The target is a WYL domain-containing protein from Bacteria candidate phyla.

Target sequence: MGWHTEINTMFRLGKSDPTNDQLSVGKIFSTTKSNIRIYPVDIAIFLLAENWTVLGYCTIRRSEMKGSAMTLDVEVLSLFSKDESKMFTTRMKEALTITKEFPPQI

Starting antibody Fv, numbered sequentially along each chain: VH: EVQLQQSGAELVRAGSSVKMSCKASGYTFTSSEMNWVKQRPGQGLEWIGYINLNNGDTKYNEKFKGKTTLTVDKSSSTAYMQLRSLTSEDSAVYFCARLGRTKLRNRVEYWGQGTTLTVSS VL: DISMTQGTSSLSARLGDRVTISCRASQDVRKVVNWYQQKPDGTVSLLIYYASSLASGVPSRFSGSGSGTDYSLTISTLEQEDIATYFCQQRWGFPQTFGGGTKLEIK

Predicted starting complex, target first:
Amino acid sequence: MGWHTEINTMFRLGKSDPTNDQLSVGKIFSTTKSNIRIYPVDIAIFLLAENWTVLGYCTIRRSEMKGSAMTLDVEVLSLFSKDESKMFTTRMKEALTITKEFPPQI
Amino acid sequence: EVQLQQSGAELVRAGSSVKMSCKASGYTFTSSEMNWVKQRPGQGLEWIGYINLNNGDTKYNEKFKGKTTLTVDKSSSTAYMQLRSLTSEDSAVYFCARLGRTKLRNRVEYWGQGTTLTVSS
Amino acid sequence: DISMTQGTSSLSARLGDRVTISCRASQDVRKVVNWYQQKPDGTVSLLIYYASSLASGVPSRFSGSGSGTDYSLTISTLEQEDIATYFCQQRWGFPQTFGGGTKLEIK
């Protein structure tokens, strides 16, 4: 019998995070999430825009829980071209539709 | 070992254009983005913009959009900066710079030696 | 544009002194601040990134701190090789911007 773990393989930008045009490779920023999730530290995960566009890859450099919230330090690792972003977004949304993560439920 | 080798000093007339280069060599643990920075004597440092060495995407400081064009030759890993309609305000040292890593969390920035541009009237 | 102000353009100190260089942003830059050293020969190197993280190969006598709009670089024990000009940079907002620099000299 293995063990069950839920690891978040995506990081989605929020309203107070950098906008798409403010991203650059190597940028580190701090953000606060109201939901506690497991993010792999120092592992590449997808970077998503608030609108679910796949922008590239990022990693979590520090994860800190306090009460019911968490603070993350996020580093941008790579950014896709416009064409790459379109292709990845199409495939990601197909998968997330199956898991019912996209579109967000009203 | 990562090195950024910039082209040599330029002396050019006002109103002309100049194109300078920055060749990246060495190990592959570096950012795909090449930044460009201007330093005038006594005026500190100004960020011009960057170019992605893999796909050619650019991002410019608005102040420099009409002045500069960033391009890349992907096959040689060489970035280029062209300055047009030169004036004395363009006389400066121009640096290219690139983020690198020595270990998983450690970072370094590689800076070229700078290209000195002198614009004469 | 977000401006970065280094209040002191030139600073004199003795070997062994503790030296602090300050930098103020015109708005909150969320700790996305770098510090650079430019030696007299023009060589530029990264000292500090993300306000307080030490870059690779940088001596531990260098440290950075700050949040919001106020940031500082500290040299705990000044050495001869630390004679340089020091620049802060914010990378939170577009465009990235540098402070005016602080030239550090020996008394």
């Amino acid at each position: 019998m293995g063990w069950h773990t839920e690891i978040n393989t995506m990081f989605r930008l929020g309203k107070s995070d950098p906008t798409n045009d403010q991203l650059s490779v190597g940028k580190i920023f701090s953000t606060t999430k109201s939901n506690i999730r497991i993010y792999p530290v120092d592992i590449a995960i997808f970077l998503l825009a608030e609108n679910w566009t796949v922008l590239g890859y990022c990693t979590i450099r520090r994860s800190e829980m306090k009460g019911s919230a968490m603070t993350l330090d996020v580093e941008v690792l790579s950014l896709f071209s416009k064409d790459e972003s379109k292709m990845f977004t199409t495939r990601m949304k197909e998968a997330l539709t199956i898991t019912k993560e996209f579109p967000p439920q009203i | 070992e990562v090195q950024l080798q910039q082209s040599g000093a330029e002396l050019v007339r006002a109103g002309s254009s100049v194109k300078m280069s920055c060749k990246a060599s060495g190990y592959t643990f570096t950012s795909s983005e090449m930044n460009w920075v201007k330093q005038r004597p006594g005026q500190g440092l100004e960020w011009i913009g960057y170019i992605n060495l893999n796909n050619g995407d650019t991002k410019y400081n608005e102040k420099f959009k009409g002045k500069t064009t960033l391009t890349v030759d992907k096959s040689s890993s060489t970035a280029y900066m062209q300055l047009r309609s030169l004036t004395s305000e363009d006389s400066a040292v121009y640096f290219c710079a690139r983020l690198g890593r020595t270990k998983l969390r450690n970072r370094v920035e590689y800076w070229g030696q700078g290209t000195t541009l002198t614009v004469s009237s | 544009d977000i401006s970065m102000t280094q209040g002191t353009s030139s600073l004199s100190a003795r070997l062994g002194d503790r030296v602090t260089i300050s930098c103020r942003a015109s708005q909150d830059v969320r700790k996305v601040v770098n510090w650079y050293q430019q030696k007299p020969d023009g060589t530029v190197s990264l000292l500090i990134y993300y306000a307080s993280s030490l870059a690779s190969g940088v001596p531990s006598r260098f440290s950075g701190s700050g949040s919001g709009t106020d940031y500082s670089l500290t040299i705990s024990t000044l050495e001869q090789e630390d004679i340089a000009t020091y620049f802060c940079q914010q990378r939170w907002g577009f465009p990235q911007t540098f402070g005016g620099g602080t030239k550090l000299e020996i008394k």

Every structure and binding outcome described here was computed, not measured.

## Mutant 1

Relative to the starting template, VH Ser31→Asn + VL Arg30→Glu + VL Tyr49→Trp greatly weakened the predicted association. The original residues had respectively packed against target Val25, hydrogen-bonded to the target backbone at Ser16 and Ser30, and rested on target Ile28. The mutant could not be placed reliably, so the cause remained unresolved.

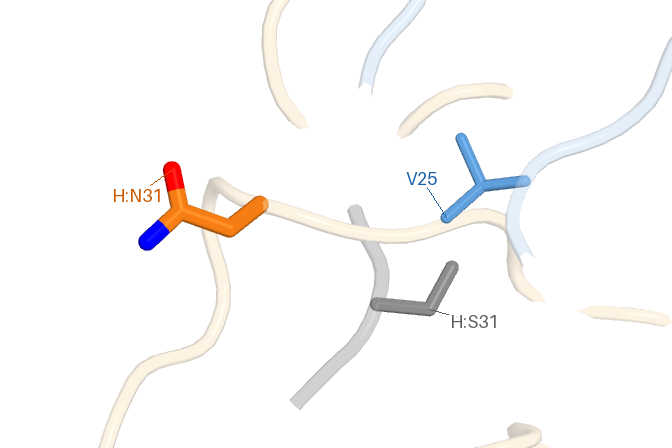
VH Ser31→Asn near target Val25, overlaid on the template's pose, with the old side chain gray, the new one orange and target residues blue. Each close-up shows one of several predicted models, with close polar atoms joined by dashes; only those that persist from model to model count as bonds in the text.

## Mutant 2

With VH Lys59→Ser + VH Arg105→Ser + VL Tyr49→Thr in place, modelled binding was far weaker. The lysine had bonded to the target backbone at Asp21 and Leu23, the arginine had paired with target Asp42, and the tyrosine had covered target Ile28. Shorter side chains probably could not span these gaps, although no dependable pose emerged to check.

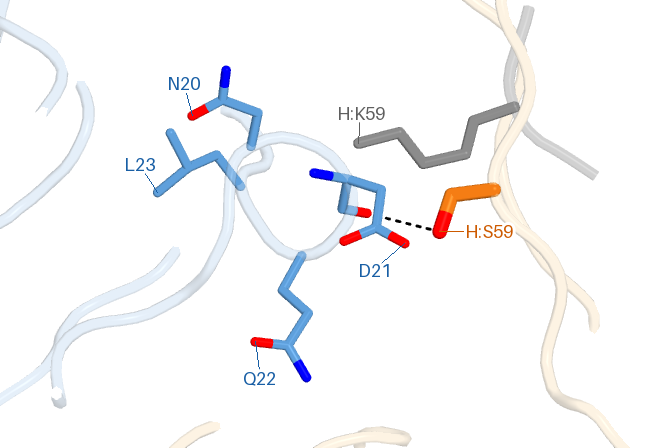
VH Lys59→Ser beside target Asp21, Gln22 and Leu23.

## Mutant 3

For VH Glu33→Met + VH Arg107→Trp, the prediction was much worse. The glutamate had bonded to the backbone of target Val25, while the arginine had engaged target Gly26, Ile28 and Glu75. Tryptophan cannot reproduce that salt bridge to Glu75, but an uncertain pose left either edit suspect.

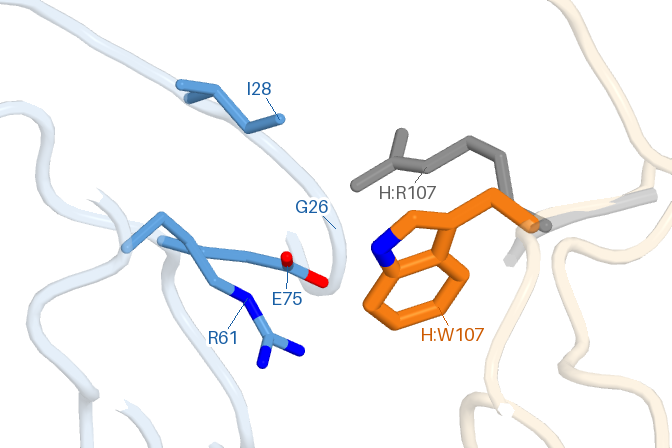
VH Arg107→Trp overlaid on the template's pose, with target Gly26, Ile28, Arg61 and Glu75.

## Mutant 4

Compared with the template, VH Arg101→Asn + VL Arg30→Leu sharply weakened the computed association. Neither replacement held a steady contact. The VH edit removed a like charge near target Arg61, but also a salt bridge to target Glu75. Leucine, lacking side-chain donors, lost the bonds to the target backbone at Ser16 and Ser30, a plausible cost.

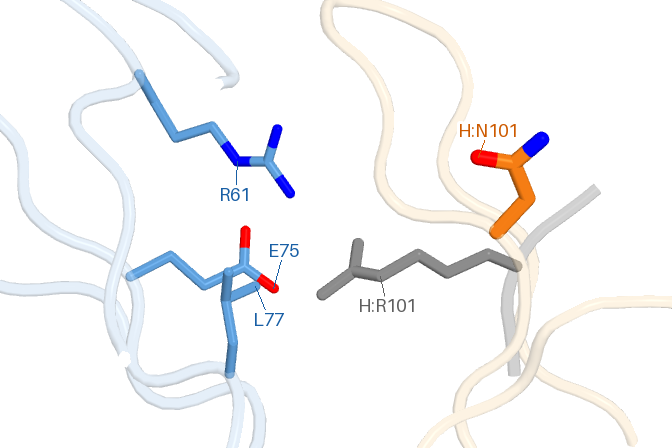
VH Arg101→Asn near target Arg61, Glu75 and Leu77.

## Mutant 5

With VH Asn55→Val + VL Phe94→Leu, predicted binding was stronger, and this mutant became the template. Valine kept the packing against target Ser81, whereas leucine only grazed target Gln22, where phenylalanine had packed. VL Tyr49 gained a hydrogen bond to target Arg61 as VH Leu104 lost one. These exchanges did not clearly explain the gain.

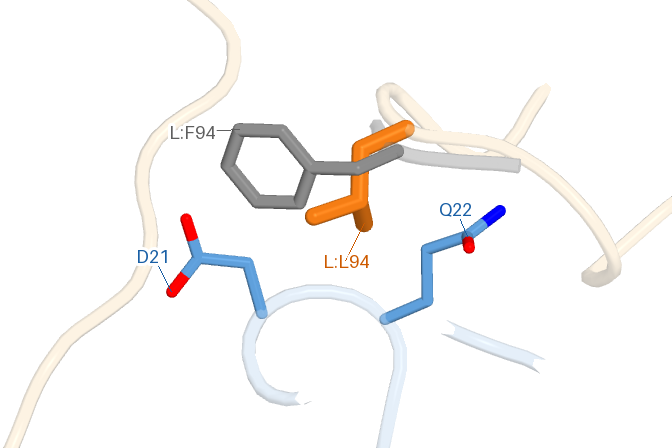
VL Phe94→Leu beside target Asp21 and Gln22.

## Mutant 6

VH Ser32→Met + VL Gln96→Glu came out far worse in the prediction. Neither position made more than a glancing contact before or after. However, VH Glu33 lost its bond to target Val25 and VH Val55 left target Ser81, suggesting an indirect disturbance.

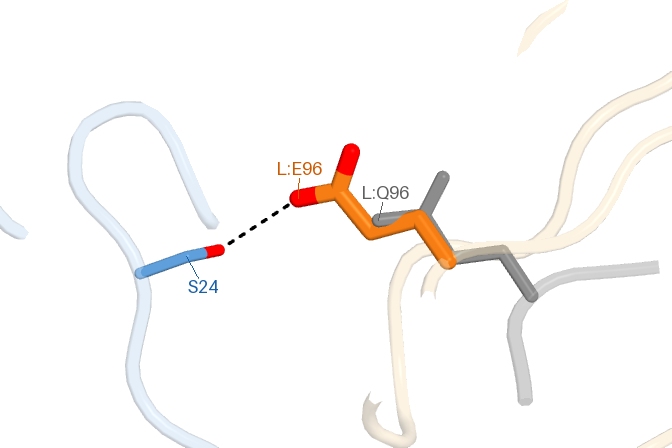
VL Gln96→Glu near target Ser24.

## Mutant 7

Relative to the template, VL Tyr50→Leu + VL Gly93→Lys + VL Leu94→Phe strengthened the modelled association, and all three were carried forward. VL Leu50 gave up a hydrogen bond to the backbone of target Ser30 but packed against target Asp73 as well as Ile28 and Phe29. The lysine and restored phenylalanine both lay against target Gln22, the latter adding a backbone hydrogen bond. Broader packing may have helped, though no edit was isolated.

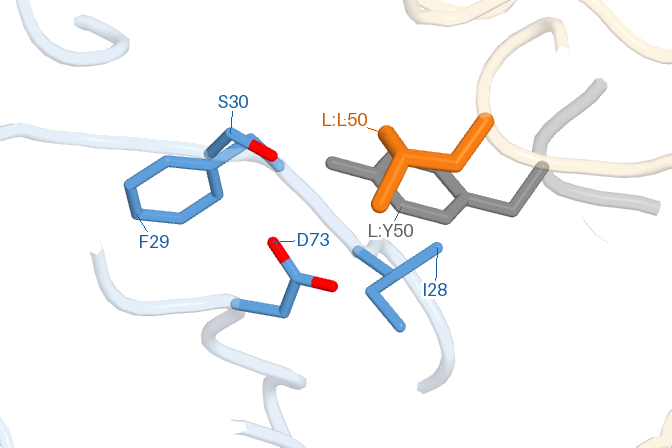
VL Tyr50→Leu among target Ile28, Phe29, Ser30 and Asp73.

## Mutant 8

With VH Glu33→Gly + VH Leu104→Val in place, computed binding was stronger, and both edits entered the template. Glycine surrendered the bond to the backbone of target Val25, which VH Tyr50 took over, perhaps because it now had room. Valine packed on target Asp42 and bonded to it through its backbone, where leucine had made no stable contact. VH Thr102 also engaged target Arg61, while VH Arg101 withdrew from that like charge and from target Glu75.

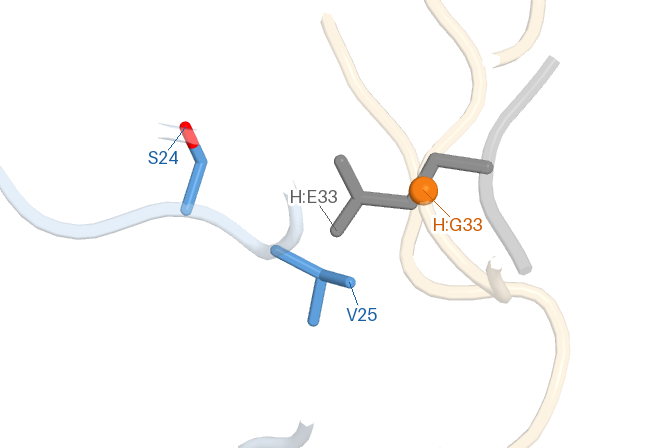
VH Glu33→Gly beside target Ser24 and Val25.

## Mutant 9

For VH Lys103→Ser + VL Gln96→Glu, the prediction was essentially unchanged, so the template stayed. Serine, like lysine, only brushed target Asp42 and Arg61, and glutamate scarcely reached target Ser24. Tolerance of this glutamate cast suspicion on the methionine in mutant 6, although the backgrounds differed.

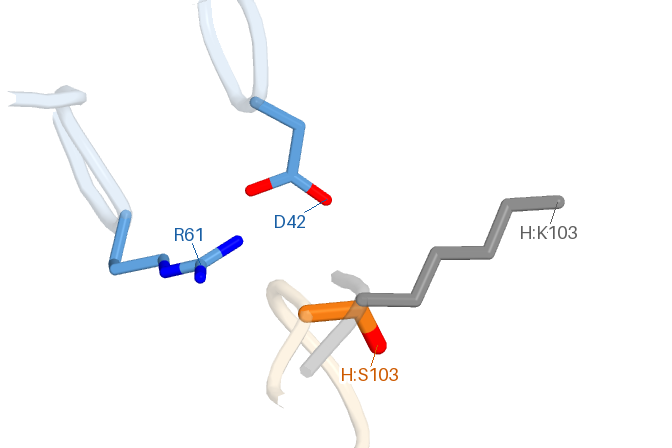
VH Lys103→Ser near target Asp42 and Arg61.

## Mutant 10

Against the template, VH Arg107→Ile + VL Phe94→Leu greatly weakened the predicted association. Isoleucine still packed on target Ile28 but lost the salt bridge to target Glu75 and the bond to the Gly26 backbone. Leucine preserved the contacts with target Gln22, making the missing guanidinium the likelier cause.

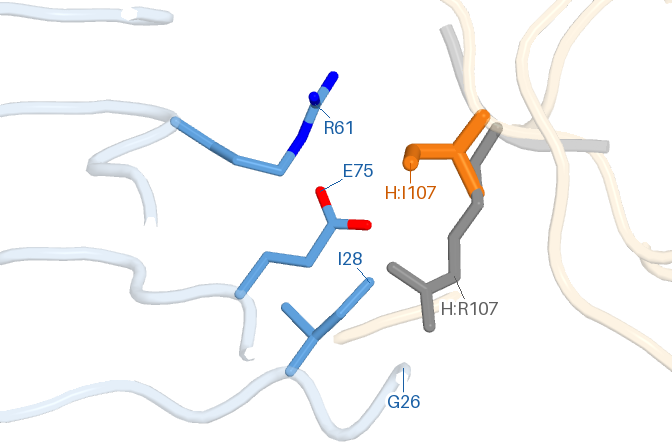
VH Arg107→Ile among target Gly26, Ile28, Arg61 and Glu75.

## Mutant 11

With VH Tyr50→Leu + VH Thr102→Ala, modelled binding was weaker. Both edits removed a hydroxyl: tyrosine had bonded to the backbone of target Val25, and threonine to target Arg61 and Glu75. A renewed salt bridge from VH Arg101 to target Glu75 apparently did not compensate.

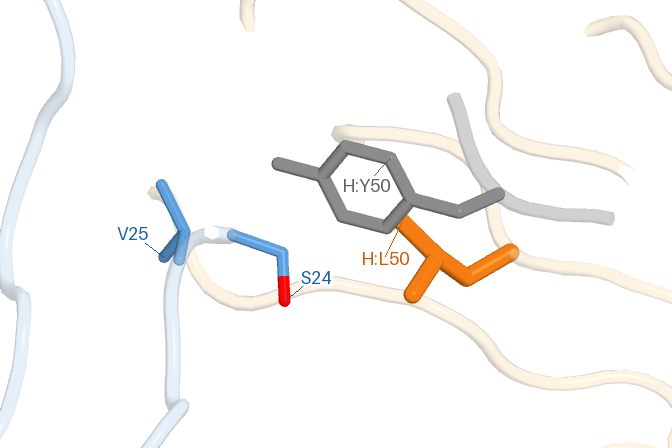
VH Tyr50→Leu beside target Ser24 and Val25.

## Mutant 12

VH Lys103→Ser + VH Val104→Leu + VL Gln96→Glu made no appreciable predicted difference and were not kept. Leucine retained the backbone bond to target Asp42 without valine's packing. Only this edit distinguished the design from mutant 9, suggesting that the gain in mutant 8 owed more to VH Gly33.

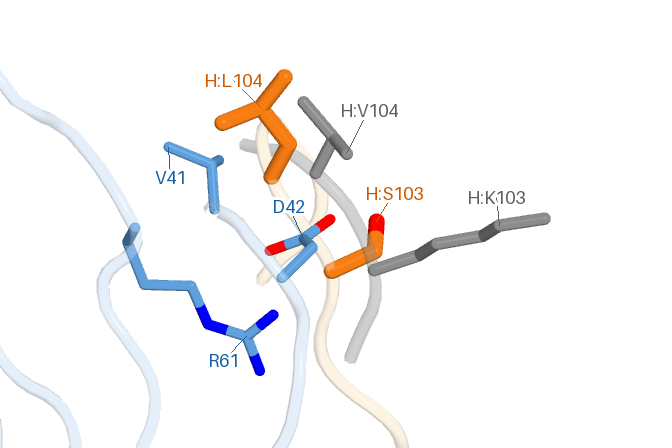
VH Val104→Leu + VH Lys103→Ser near target Val41, Asp42 and Arg61.

## Mutant 13

Relative to the template, VH Tyr50→Trp + VL Tyr49→Phe + VL Arg91→Asn weakened the computed association. The VL replacements preserved the packing on target Ile28 and the backbone bond to target Lys27. Tryptophan lay against target Ser24 and Val25 but lacked tyrosine's hydrogen bond, the most visible explanation.

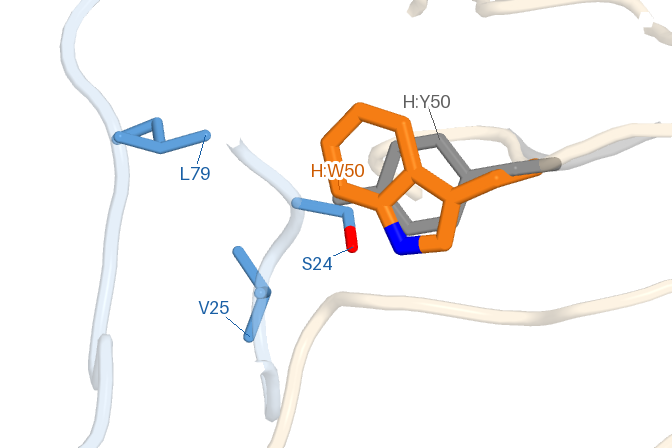
VH Tyr50→Trp near target Ser24, Val25 and Leu79.

## Mutant 14

With VH Tyr50→Phe + VL Tyr49→Thr in place, predicted binding was far weaker. Phenylalanine stayed against target Ser24 but had no hydroxyl for the Val25 backbone, and threonine fell short of target Ile28. Both losses probably contributed.

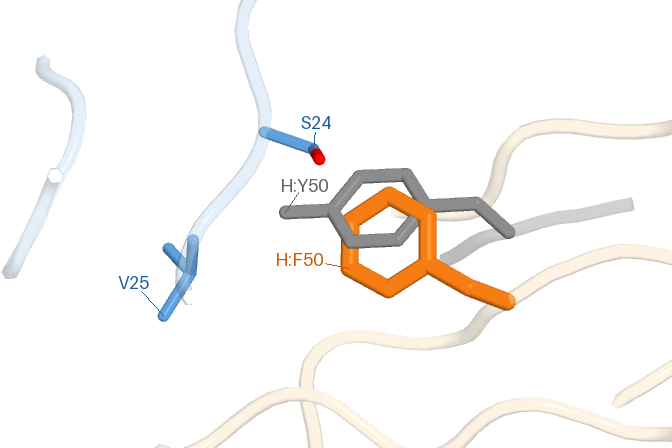
VH Tyr50→Phe beside target Ser24 and Val25.

## Mutant 15

For VH Leu99→Lys + VH Arg107→Lys, the computed result was much worse. VH Lys99 formed a salt bridge with target Glu75, which leucine had hardly reached. VH Lys107 lost its own bridge and merely skimmed target Gly26 and Ile28. Positive charge alone seemed unable to replace arginine's combined bonding and packing.

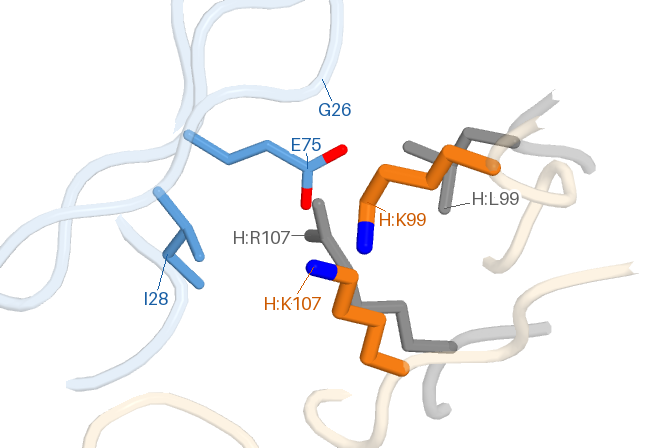
VH Arg107→Lys + VH Leu99→Lys near target Gly26, Ile28 and Glu75.

## Mutant 16

Compared with the template, VL Trp92→Glu + VL Phe94→Tyr severely weakened the modelled association. Glutamate kept the backbone bond to target Lys27 but lost the indole's packing on target Pro18. Tyrosine held target Gln22 and added a bond to target Ser24. Aromatic rings sit well against proline, so losing the indole was the more plausible cause.

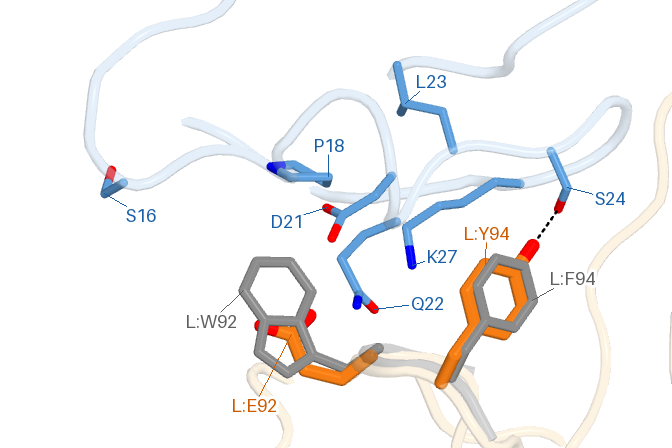
VL Phe94→Tyr + VL Trp92→Glu among target Pro18, Gln22, Ser24 and Lys27.

## Mutant 17

With VH Val55→Asn + VL Trp92→Phe, binding was predicted to be far weaker. Valine had rested on target Ser81 and tryptophan on target Pro18. The smaller ring may have covered the proline poorly, but without a trustworthy pose the contacts could not settle this.

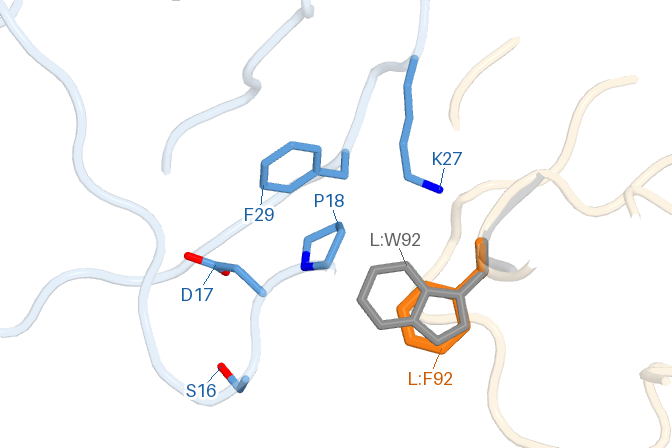
VL Trp92→Phe overlaid on the template's pose, near target Pro18, Lys27 and Phe29.

## The resulting design

Mutant 8 was the best overall, with far better predicted binding than the start. It carried VH Glu33→Gly + VH Asn55→Val + VH Leu104→Val + VL Tyr50→Leu + VL Gly93→Lys.

Final sequence: VH: EVQLQQSGAELVRAGSSVKMSCKASGYTFTSSGMNWVKQRPGQGLEWIGYINLNVGDTKYNEKFKGKTTLTVDKSSSTAYMQLRSLTSEDSAVYFCARLGRTKVRNRVEYWGQGTTLTVSS VL: DISMTQGTSSLSARLGDRVTISCRASQDVRKVVNWYQQKPDGTVSLLIYLASSLASGVPSRFSGSGSGTDYSLTISTLEQEDIATYFCQQRWKFPQTFGGGTKLEIK

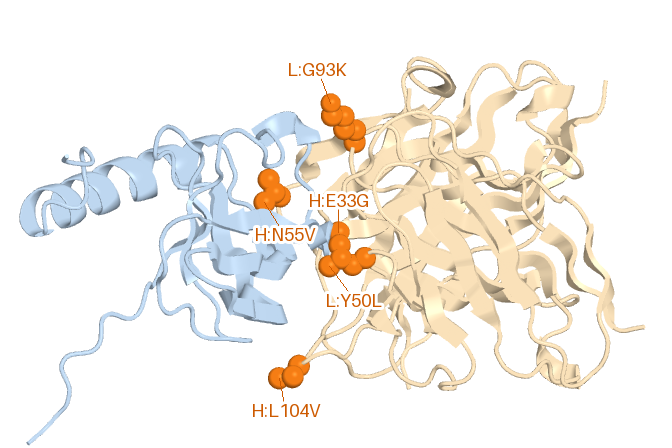
The final complex, with the target pale blue, the binder pale orange and side chains differing from the start as orange spheres.

The predictions favored a binder that combined hydrogen bonds to the target backbone with packing around target Ile28, although grouped edits made individual roles inferential. The strongest case was for arginine at VH 107, spanning target Gly26, Ile28 and Glu75. They also favored tyrosine at VH 50 for target Val25, with glycine at VH 33, an aromatic ring at VL 49 for target Ile28, and tryptophan at VL 92 for target Pro18.

In the preferred model, long donors at VL Arg30 and VH Lys59 reached the target backbone, and VH Thr102 bonded to target Arg61 and Glu75. Further packing came from VL Leu50 on target Ile28 and Phe29, VL Lys93 and Phe94 on target Gln22, and VH Val55 on target Ser81. VH 103 and 104 tolerated the alternatives tried. The predictions argued against replacing VH Arg107, even with lysine, removing the VH Tyr50 hydroxyl, or shrinking the aromatic side chains at VL 49 and 92.